Reading an antibody interface on a TusA-family sulfurtransferase, one mutant at a time

The target is a sulfurtransferase TusA family protein from Actinomycetes, possibly one domain of a longer chain. Proteins of this family are small sulfur carriers that work through a conserved cysteine. Everything here, structures and outcomes alike, is computed; no assay has tested any of it.

The target sequence is: MADVVIDCLGEFCPMPVIKLNKAVEKAAPGTTIEILSDDEGSKVDIPVWCRMRGQELVSQEARDGGWAFVVKVA

The binder is an antibody Fv, a heavy and a light variable domain, and the starting sequence is: VH: EVQLVESGGGLVQPGGSLRLSCAASGFTLINDLMSWVRQAPGKGLEWVASIYPKRQTSDYADSVKGRFTISADTSKNTAYLQMNSLRAEDTAVYYCARFDIFIDALDLWGQGTLVTVSS VL: DIQMTQSPSSLSASVGDRVTITCRASQDIDDFLAWYQQKPGKAPKLLIYSADKLQSGVPSRFSGSGSGTDFTLTISSLQPEDFATYYCQQDYSQRFTFGQGTKVEIK

Predicted starting complex, target first:
């Protein structure tokens, strides 16, 4: 169960990354953030953003109409 | 030295077409969202369209969907707005603007180009 | 789409006055709000991003506050060069929307 959920269904890049970045900036280390996206670009951009920013991508699960990415704040 | 320069505006009859260009210099536009925002005479700002050149994804205001097409040519560092089936209510100054994804705002604007749709 | 309503539509104030402009969103937009200044015949200029963050080069008399649905732009001591129209804009959605603008006139 993630501590924060960001619903980006229906939005294209770069919106999911922008919202993820803002949520991480506000969160304490150890916070889990789930971001929901149905944009194909997010499958590349979210993992890349996590690597660039030193954040842990805990999981990436397919769901009806998109994907759920769980990020743990470092 | 970072700037955007619009061109292609002019006078056109209803039903006509124009293509606007937005040339970027001092930065490469591939990693930013590029937007067109228009302002009719004496009126406020209206978002028209945006493109994310990295993914070639775009969205449009309902008032222009189906008539306008936004595109970007990263090799020319230029964004475009193809405007078809123009109407009198499309008369406006058209600005291109960069949406910087890290500051989360339209931080760089061109000078604008005037489009007049009149018989 | 998310509607942005500014208040007032215009105001007139003296140099040195504290000026407050408000912006209301039709839904919660967190802090995804920017403020722009536009002088006659010129392109808009970014003042405030993320509701309360001052853009580089913008005088410190400008400040922003708010989150959720209600936002405020404040000019702490109005200067003659602040004659302009001010717009709020949400980017919570990729379908950006602007407030209708607030015209500030200097007496």
């Amino acid at each position: 169960m993630a501590d924060v959920v960001i619903d980006c269904l229906g939005e294209f890049c770069p919106m999911p990354v922008i919202k993820l970045n803002k949520a991480v900036e506000k969160a304490a280390p150890g916070t889990t953030i789930e971001i929901l996206s149905d944009d194909e670009g997010s499958k590349v951009d979210i993992p890349v953003w996590c690597r660039m920013r030193g954040q842990e991508l805990v999981s990436q699960e397919a769901r009806d109409g998109g994907w759920a990415f769980v990020v743990k704040v470092a | 030295e970072v700037q955007l320069v619009e061109s292609g505006g002019g006078l056109v009859q209803p039903g006509g077409s124009l293509r606007l260009s937005c040339a970027a210099s001092g930065f490469t536009l591939i990693n930013d969202l590029m937007s067109w925002v228009r302002q009719a005479p004496g009126k406020g700002l209206e978002w028209v369209a945006s493109i994310y050149p990295k993914r070639q994804t775009s969205d449009y205001a309902d008032s222009v969907k189906g008539r306008f097409t936004i595109s970007a040519d990263t090799s020319k560092n230029t964004a475009y707005l193809q405007m078809n089936s123009l109407r009198a209510e499309d008369t406006a100054v058209y600005y291109c603007a960069r949406f910087d994804i890290f500051i989360d705002a339209l931080d760089l604007w061109g000078q604008g180009t005037l489009v007049t749709v009149s018989s | 789409d998310i509607q942005m309503t500014q208040s007032p539509s215009s105001l007139s104030a003296s140099v040195g006055d504290r000026v407050t402009i408000t912006c209301r969103a039709s839904q919660d937009i967190d802090d995804f709000l920017a403020w722009y200044q536009q002088k006659p015949g010129k392109a808009p200029k970014l003042l405030i991003y993320s509701a309360d963050k001052l853009q580089s080069g913008v005088p410190s008399r400008f400040s922003g506050s708010g989150s959720g649905t209600d936002f405020t732009l404040t000019i702490s001591s109005l200067q003659p060069e602040d004659f302009a129209t001010y717009y709020c804009q949400q980017d919570y959605s990729q379908r950006f929307t602007f407030g209708q603008g607030t015209k500030v006139e200097i007496k």

Binder residues carry the prefix H: (heavy) or L: (light), and target residues carry none. Numbers run sequentially along each chain. In the starting model, the antibody sits over a loop, G10 to P14, and the helical residues around it. The heavy chain covers F12, C13 and P14 with H:L33, H:Y52, H:T57 and H:D59, while H:K54 and H:R55 form salt bridges with D45. From its third loop, H:F99 and H:I101 rest on I18, H:F102 lies against R53, and H:D104 pairs with K22. The light chain faces a row of lysines: L:D30 and L:D31 offer acids to K22 and K26, L:S50 hydrogen-bonds to K22, and L:F32 and L:Y92 lie along K19. L:Q94 reaches E11, F12 and M15. Each mutant below is compared with the parent sequence, meaning the best design so far.

1. Would the L:D91S/L:Y92F mutant bind the target better or worse than the parent sequence? Neither, by prediction; it comes out about the same, and the parent stays. Both replacements are in the third light-chain loop. L:D91 has only marginal contact with M15, and serine has no more. L:F92 keeps the contact with K19 and the hydrogen bond that the residue's backbone makes to it. The tyrosine hydroxyl is therefore probably not essential, since the ring and backbone do the same work without it.

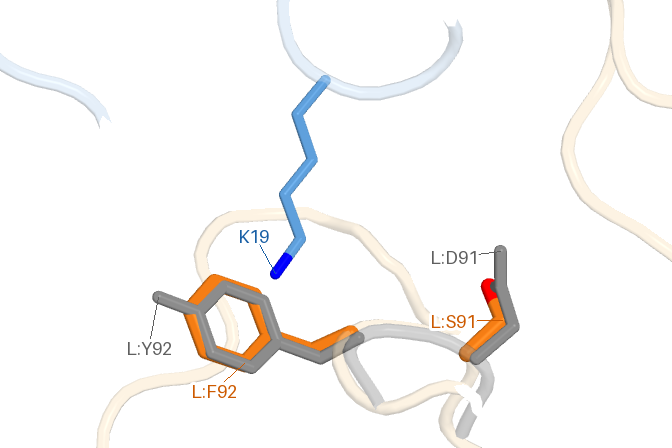
Replacements L:Y92F and L:D91S beside target residue K19, with the old side chains in gray, the new ones in orange and the target in blue. In every panel, a dashed line is a polar contact in that particular model; a bond that most other predictions lack is treated as absent in the text.

2. Is the H:R55L/L:Y92W mutant expected to keep, gain or lose binding to the target? It is likely to keep it, at about the parent's level, so the parent is unchanged. H:R55, in the second heavy-chain loop, touches G41 and forms a salt bridge with D45. Leucine gives up that charge pair but settles against C13, G41 and D45. L:W92 holds K19 just as tyrosine does. A plausible reading is that nonpolar contact at H:55 makes up for the missing charge, especially as H:K54 can still pair with D45.

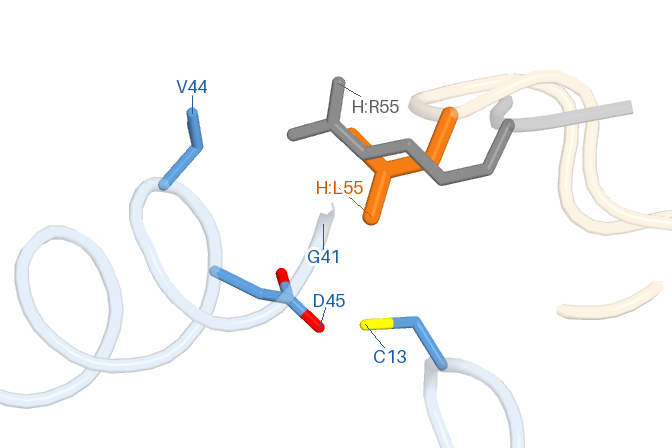
Replacement H:R55L with target residues C13, G41, V44 and D45.

3. What is the net effect on binding when the parent sequence is altered to give the L:Y92F/L:S93N mutant? No net effect is predicted, and the parent stands. L:F92 again keeps both its contact and its backbone hydrogen bond with K19. L:S93 only grazes E11 and M15, whereas asparagine, being larger, rests on E11. Against that, L:D31 loses its backbone hydrogen bond to K22. The extra contact with E11 seems to be worth little, perhaps because it lies at the margin of the interface.

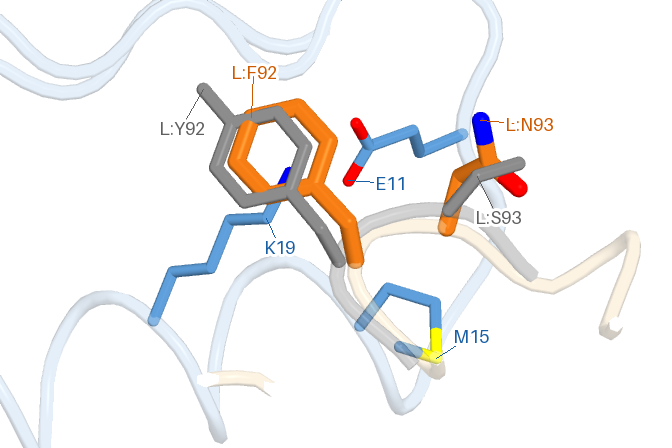
Replacements L:Y92F and L:S93N with target residues E11, M15 and K19.

4. Would the H:D104M/L:S93N mutant bind the target better or worse than the parent sequence? Worse, according to the prediction, so it is set aside. H:D104, in the third heavy-chain loop, touches I18 and forms a salt bridge with K22. Methionine keeps I18 but has no charge to offer the lysine. The salt bridge between H:K54 and D45 also disappears. L:N93 rests on E11, as it does in the previous mutant, where it does no visible harm. Suspicion therefore falls on H:D104M, though the pair is not separated here.

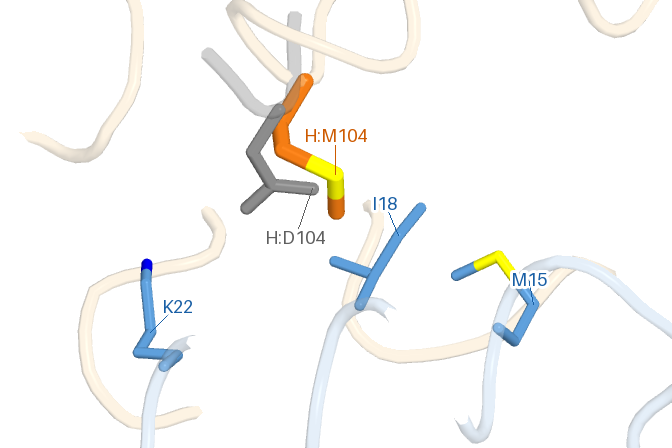
Replacement H:D104M with target residues M15, I18 and K22.

5. Is the H:R55W/H:F102Y mutant expected to keep, gain or lose binding to the target? It is likely to gain binding, and it becomes the new parent sequence. H:W55 gives up arginine's salt bridge with D45 but lies against G41, V44 and D45 and hydrogen-bonds to D45. H:F102 rests on R53, while H:Y102 hardly meets it. The broad tryptophan ring, which can also hydrogen-bond, probably suits this mixed patch. The contacts point to H:55, but the two replacements are only tested together.

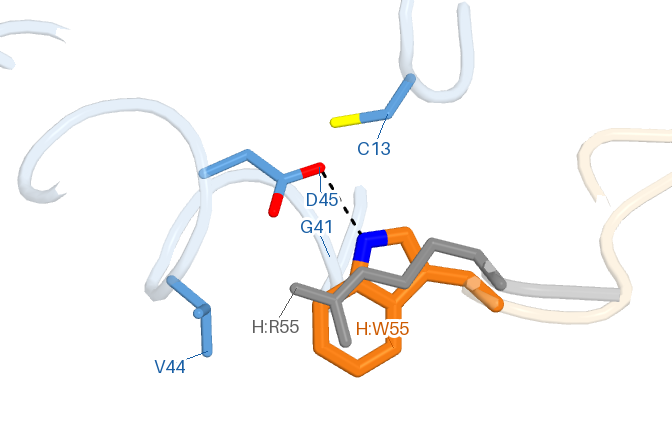
Replacement H:R55W with target residues C13, G41, V44 and D45.

6. What is the net effect on binding when the parent sequence is altered to give the L:F32I/L:Y92I mutant? A large net loss in binding is predicted, and the parent is kept. Both aromatic rings facing K19 are replaced by isoleucine. L:I32 still meets K22 but no longer K19; L:I92 keeps its contact and its backbone hydrogen bond with K19. A likely reason is that flat rings lie well along a lysine side chain and a small branched one does not. Which loss matters more cannot be told from this pair.

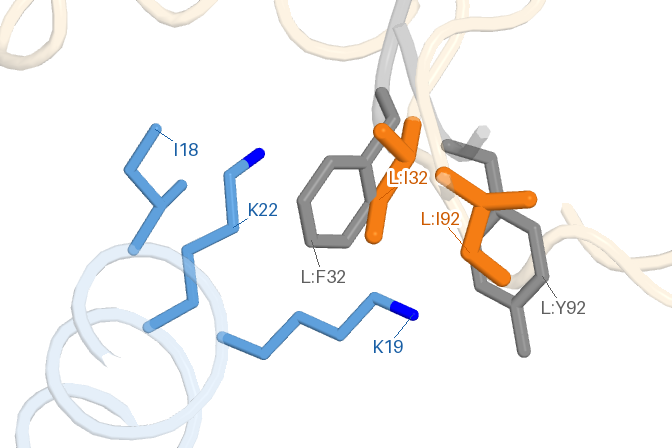
Replacements L:Y92I and L:F32I with target residues I18, K19 and K22.

7. Would the H:Y52F/H:Y102V mutant bind the target better or worse than the parent sequence? Neither; the prediction puts it about level, and nothing is carried forward. H:F52 holds F12, C13 and P14 exactly as tyrosine does. H:V102 has no lasting contact with the target, but H:Y102 has little to lose. The hydroxyl of H:Y52 appears dispensable, with the ring supplying the contact.

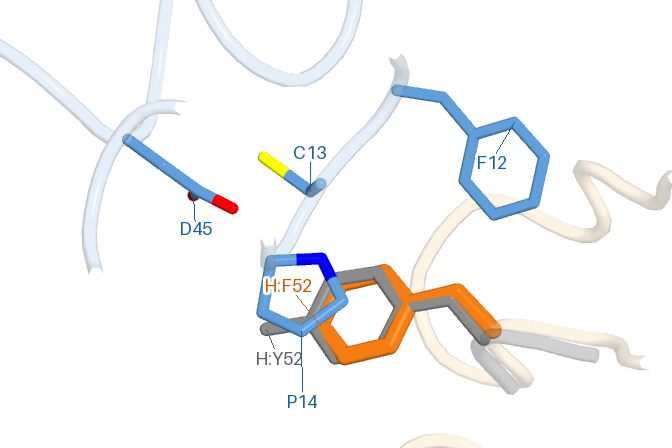
Replacement H:Y52F with target residues F12, C13, P14 and D45.

8. Is the H:T57V/H:S58A mutant expected to keep, gain or lose binding to the target? It is likely to lose binding, so the parent remains. Both residues are in the second heavy-chain loop. H:V57 still rests on F12, and position H:58 scarcely meets F12 with either residue. The losses are in the surroundings: H:L33 and H:Y52 come away from F12, and the L:Q94 side chain loses its hydrogen bond to the backbone of G10. Removing two hydroxyls may unsettle the loop around F12, but the direct contacts at these positions do not show why.

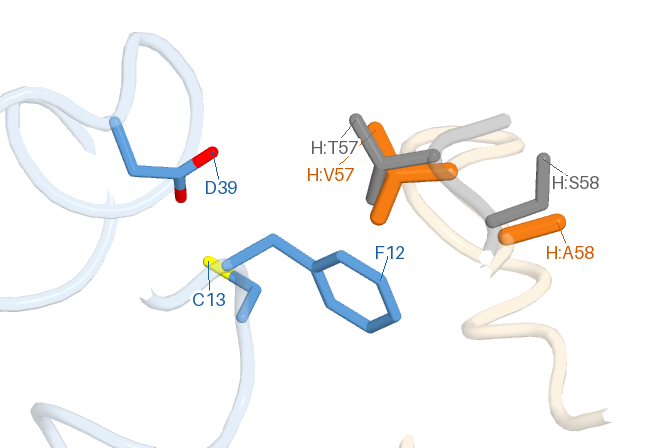
Replacements H:T57V and H:S58A with target residues F12, C13 and D39.

9. What is the net effect on binding when the parent sequence is altered to give the H:F99L/H:I101D mutant? A net gain in binding is predicted, and this becomes the parent sequence. H:F99 rests on I18, while the smaller leucine only skims it. H:D101 meets P14 and I18 just as isoleucine does. H:W55 gains contact with C13, and L:Q94 loses M15. These contacts do not explain the gain, since an acid beside a proline and an isoleucine is not an obvious improvement, and the two replacements are not tested apart.

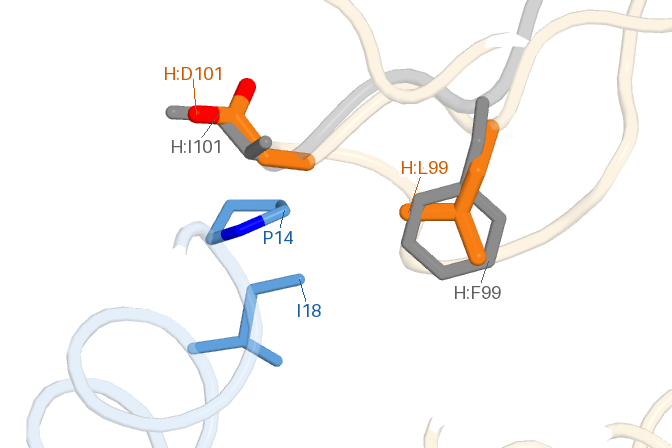
Replacements H:I101D and H:F99L with target residues P14 and I18.

10. Would the H:Y52F/L:F32Y mutant bind the target better or worse than the parent sequence? Neither; it is expected to be about the same, and the parent is retained. H:F52 keeps F12, C13 and P14, and L:Y32 keeps K19 and K22. Each replacement only adds or removes a hydroxyl on a ring that stays in place, which probably explains the even result.

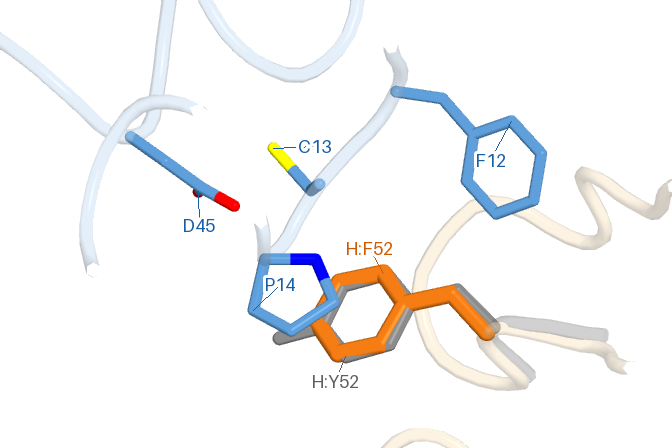
Replacement H:Y52F, in the mutant that also carries L:F32Y, with target residues F12, C13, P14 and D45.

11. Is the H:Y52F/H:S58D mutant expected to keep, gain or lose binding to the target? It is likely to keep binding, with no advantage over the parent, which stays. H:F52 repeats the contacts of tyrosine. H:D58 brings a negative charge but, like serine, hardly reaches F12. The new charge probably matters little because it finds no partner on the target.

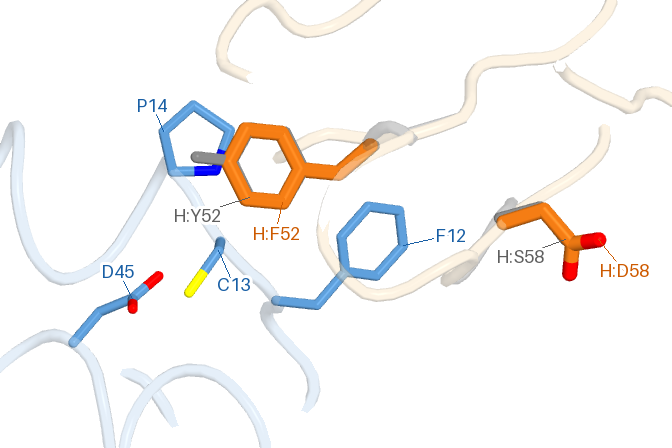
Replacements H:Y52F and H:S58D with target residues F12, C13, P14 and D45.

12. What is the net effect on binding when the parent sequence is altered to give the H:S58R/H:D104G mutant? No net effect is predicted, so the parent is unchanged. H:R58 stays at the fringe of F12. H:G104 has no side chain, so the salt bridge with K22 goes and only a trace of contact with I18 is left; H:D101 also loses I18. The light chain's L:D31 can still pair with K22, which may be why the loss is tolerated. Losing the H:D104 salt bridge is thus not enough by itself to explain the poorer H:D104M mutant.

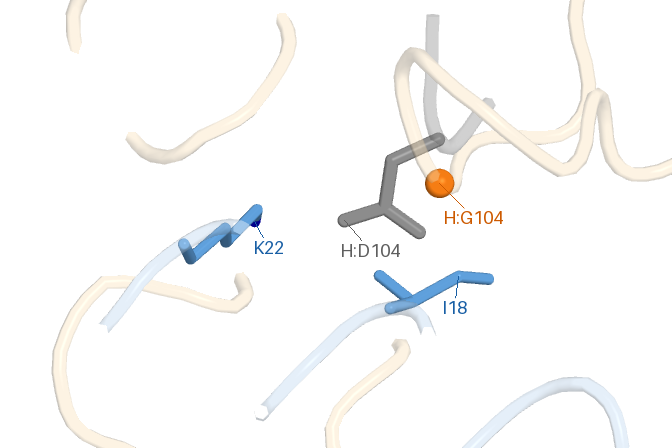
Replacement H:D104G with target residues I18 and K22.

13. Would the H:Y52F/L:F32Q mutant bind the target better or worse than the parent sequence? Neither, in the model's estimate; the two are about equal and the parent holds. H:F52 behaves as before. L:Q32 is not aromatic, yet it keeps contact with both K19 and K22, and L:Q94 regains M15. A long polar side chain can apparently stand in for the ring beside these lysines.

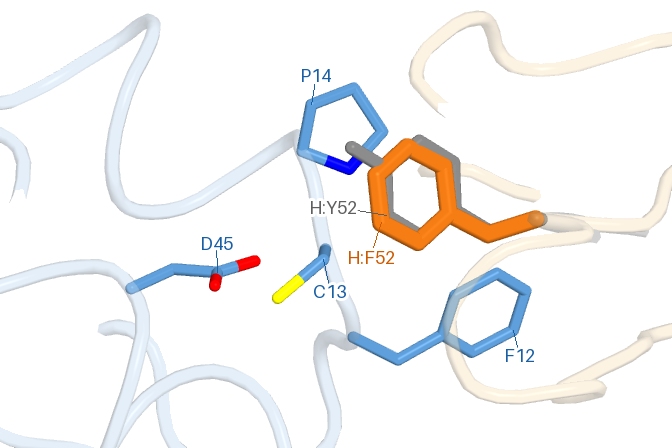
Replacement H:Y52F, in the mutant that also carries L:F32Q, with target residues F12, C13, P14 and D45.

14. Is the H:T57I/L:Q94S mutant expected to keep, gain or lose binding to the target? It is likely to lose binding, and by a large margin, so it is rejected. H:I57 still rests on F12. The L:Q94 side chain hydrogen-bonds to the backbone of G10 and F12 and touches E11 and F12. L:S94 keeps F12 and makes a backbone hydrogen bond to E11, but those side-chain bonds are gone. H:Y52 also comes away from F12. Serine is probably too short to do glutamine's work, although H:T57I may share the blame.

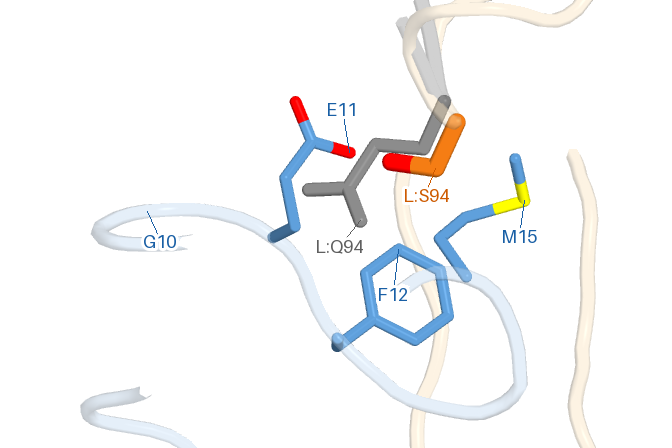
Replacement L:Q94S with target residues G10, E11, F12 and M15.

15. What is the net effect on binding when the parent sequence is altered to give the H:S58Q/L:F32H mutant? No net effect is predicted, and the parent continues. H:Q58 remains marginal at F12. L:H32 keeps K19 and K22, while L:D31 gains contact with K22 and L:Q94 with M15. Histidine's flat ring probably serves much as phenylalanine's does, and the added contacts bring no predicted benefit.

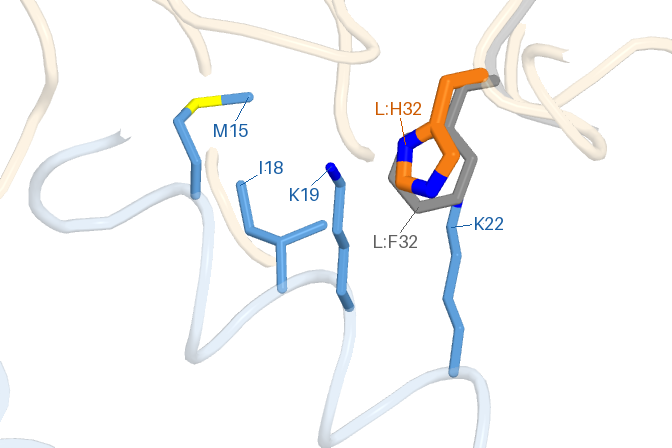
Replacement L:F32H with target residues M15, I18, K19 and K22.

16. Would the H:L33T/H:D104L mutant bind the target better or worse than the parent sequence? Far worse, by prediction, and the parent is kept. H:L33, in the first heavy-chain loop, rests on P14; the smaller, more polar threonine barely reaches C13 and P14. H:L104 touches M15 and I18 but loses the salt bridge with K22, and L:D31 loses its own with K26. The likely reason is a double one, less nonpolar contact at the loop and less charge pairing at the lysines, with the shares unknown.

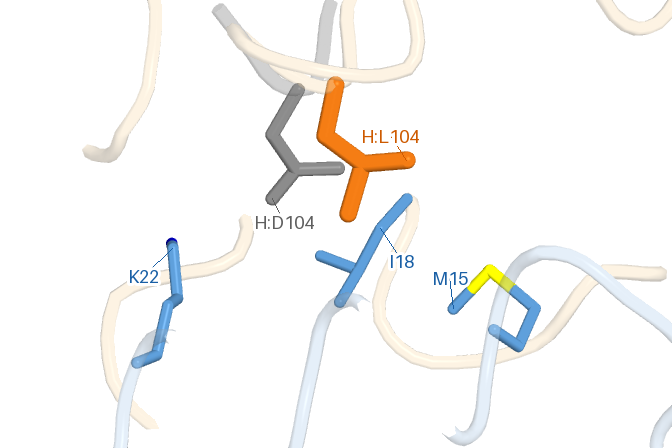
Replacement H:D104L with target residues M15, I18 and K22.

17. Is the H:L33I/H:S58I mutant expected to keep, gain or lose binding to the target? It is likely to lose binding, so the parent stays. H:I33 actually touches more of the target, meeting F12, P14 and M15, and H:I58 is as marginal as serine. Elsewhere, H:W55 leaves C13, H:D59 leaves F12, and L:D31 loses its salt bridge with K26. The branched isoleucine may fit less well and disturb its neighbors, but the pair leaves the cause open.

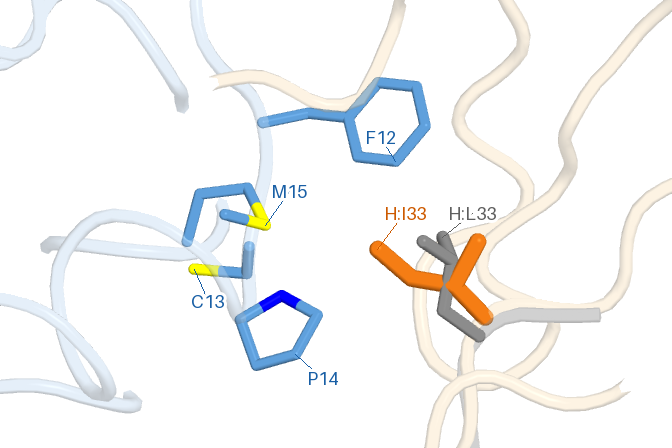
Replacement H:L33I with target residues F12, C13, P14 and M15.

The best design overall is therefore the mutant from paragraph 9, which carries H:R55W, H:F102Y, H:F99L and H:I101D. It is predicted to bind far better than the starting design, through an interface modelled with confidence. Its sequence is: VH: EVQLVESGGGLVQPGGSLRLSCAASGFTLINDLMSWVRQAPGKGLEWVASIYPKWQTSDYADSVKGRFTISADTSKNTAYLQMNSLRAEDTAVYYCARLDDYIDALDLWGQGTLVTVSS VL: DIQMTQSPSSLSASVGDRVTITCRASQDIDDFLAWYQQKPGKAPKLLIYSADKLQSGVPSRFSGSGSGTDFTLTISSLQPEDFATYYCQQDYSQRFTFGQGTKVEIK

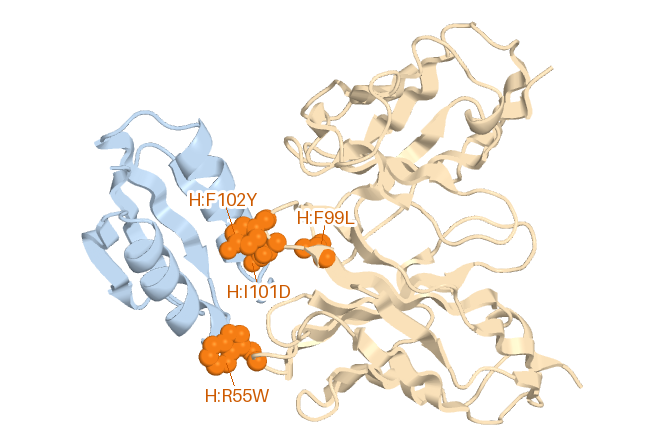
The whole final complex, with the target in pale blue, the binder in pale orange, and the side chains that differ from the start as orange spheres.

What does this target want from a binder? Around F12, C13 and P14, the predictions favor an aromatic ring at H:52, where phenylalanine serves as well as tyrosine, and leucine at H:33, since both mutants that change it fall behind. They also favor threonine at H:57 and glutamine at L:94, though every test of these involves a second replacement. Beside G41, V44 and D45, tryptophan at H:55 looks best, with H:K54 pairing with D45.

Along K19, K22 and K26, the predictions favor keeping the acids L:D30 and L:D31, which are never replaced here. At H:104, aspartate or even glycine is tolerated, while the oily methionine and leucine appear only in poorer mutants. L:32 accepts phenylalanine, tyrosine, histidine or glutamine, and L:92 accepts any of the three large aromatics; isoleucine at both together is best avoided. Position H:58 has little contact to offer, and polar or charged residues there change little. The benefit of aspartate at H:101 with leucine at H:99 is predicted but unexplained, so it is best treated as a pair. More contacts do not always mean a better prediction: what counts is which residues make them, and whether their neighbors keep theirs.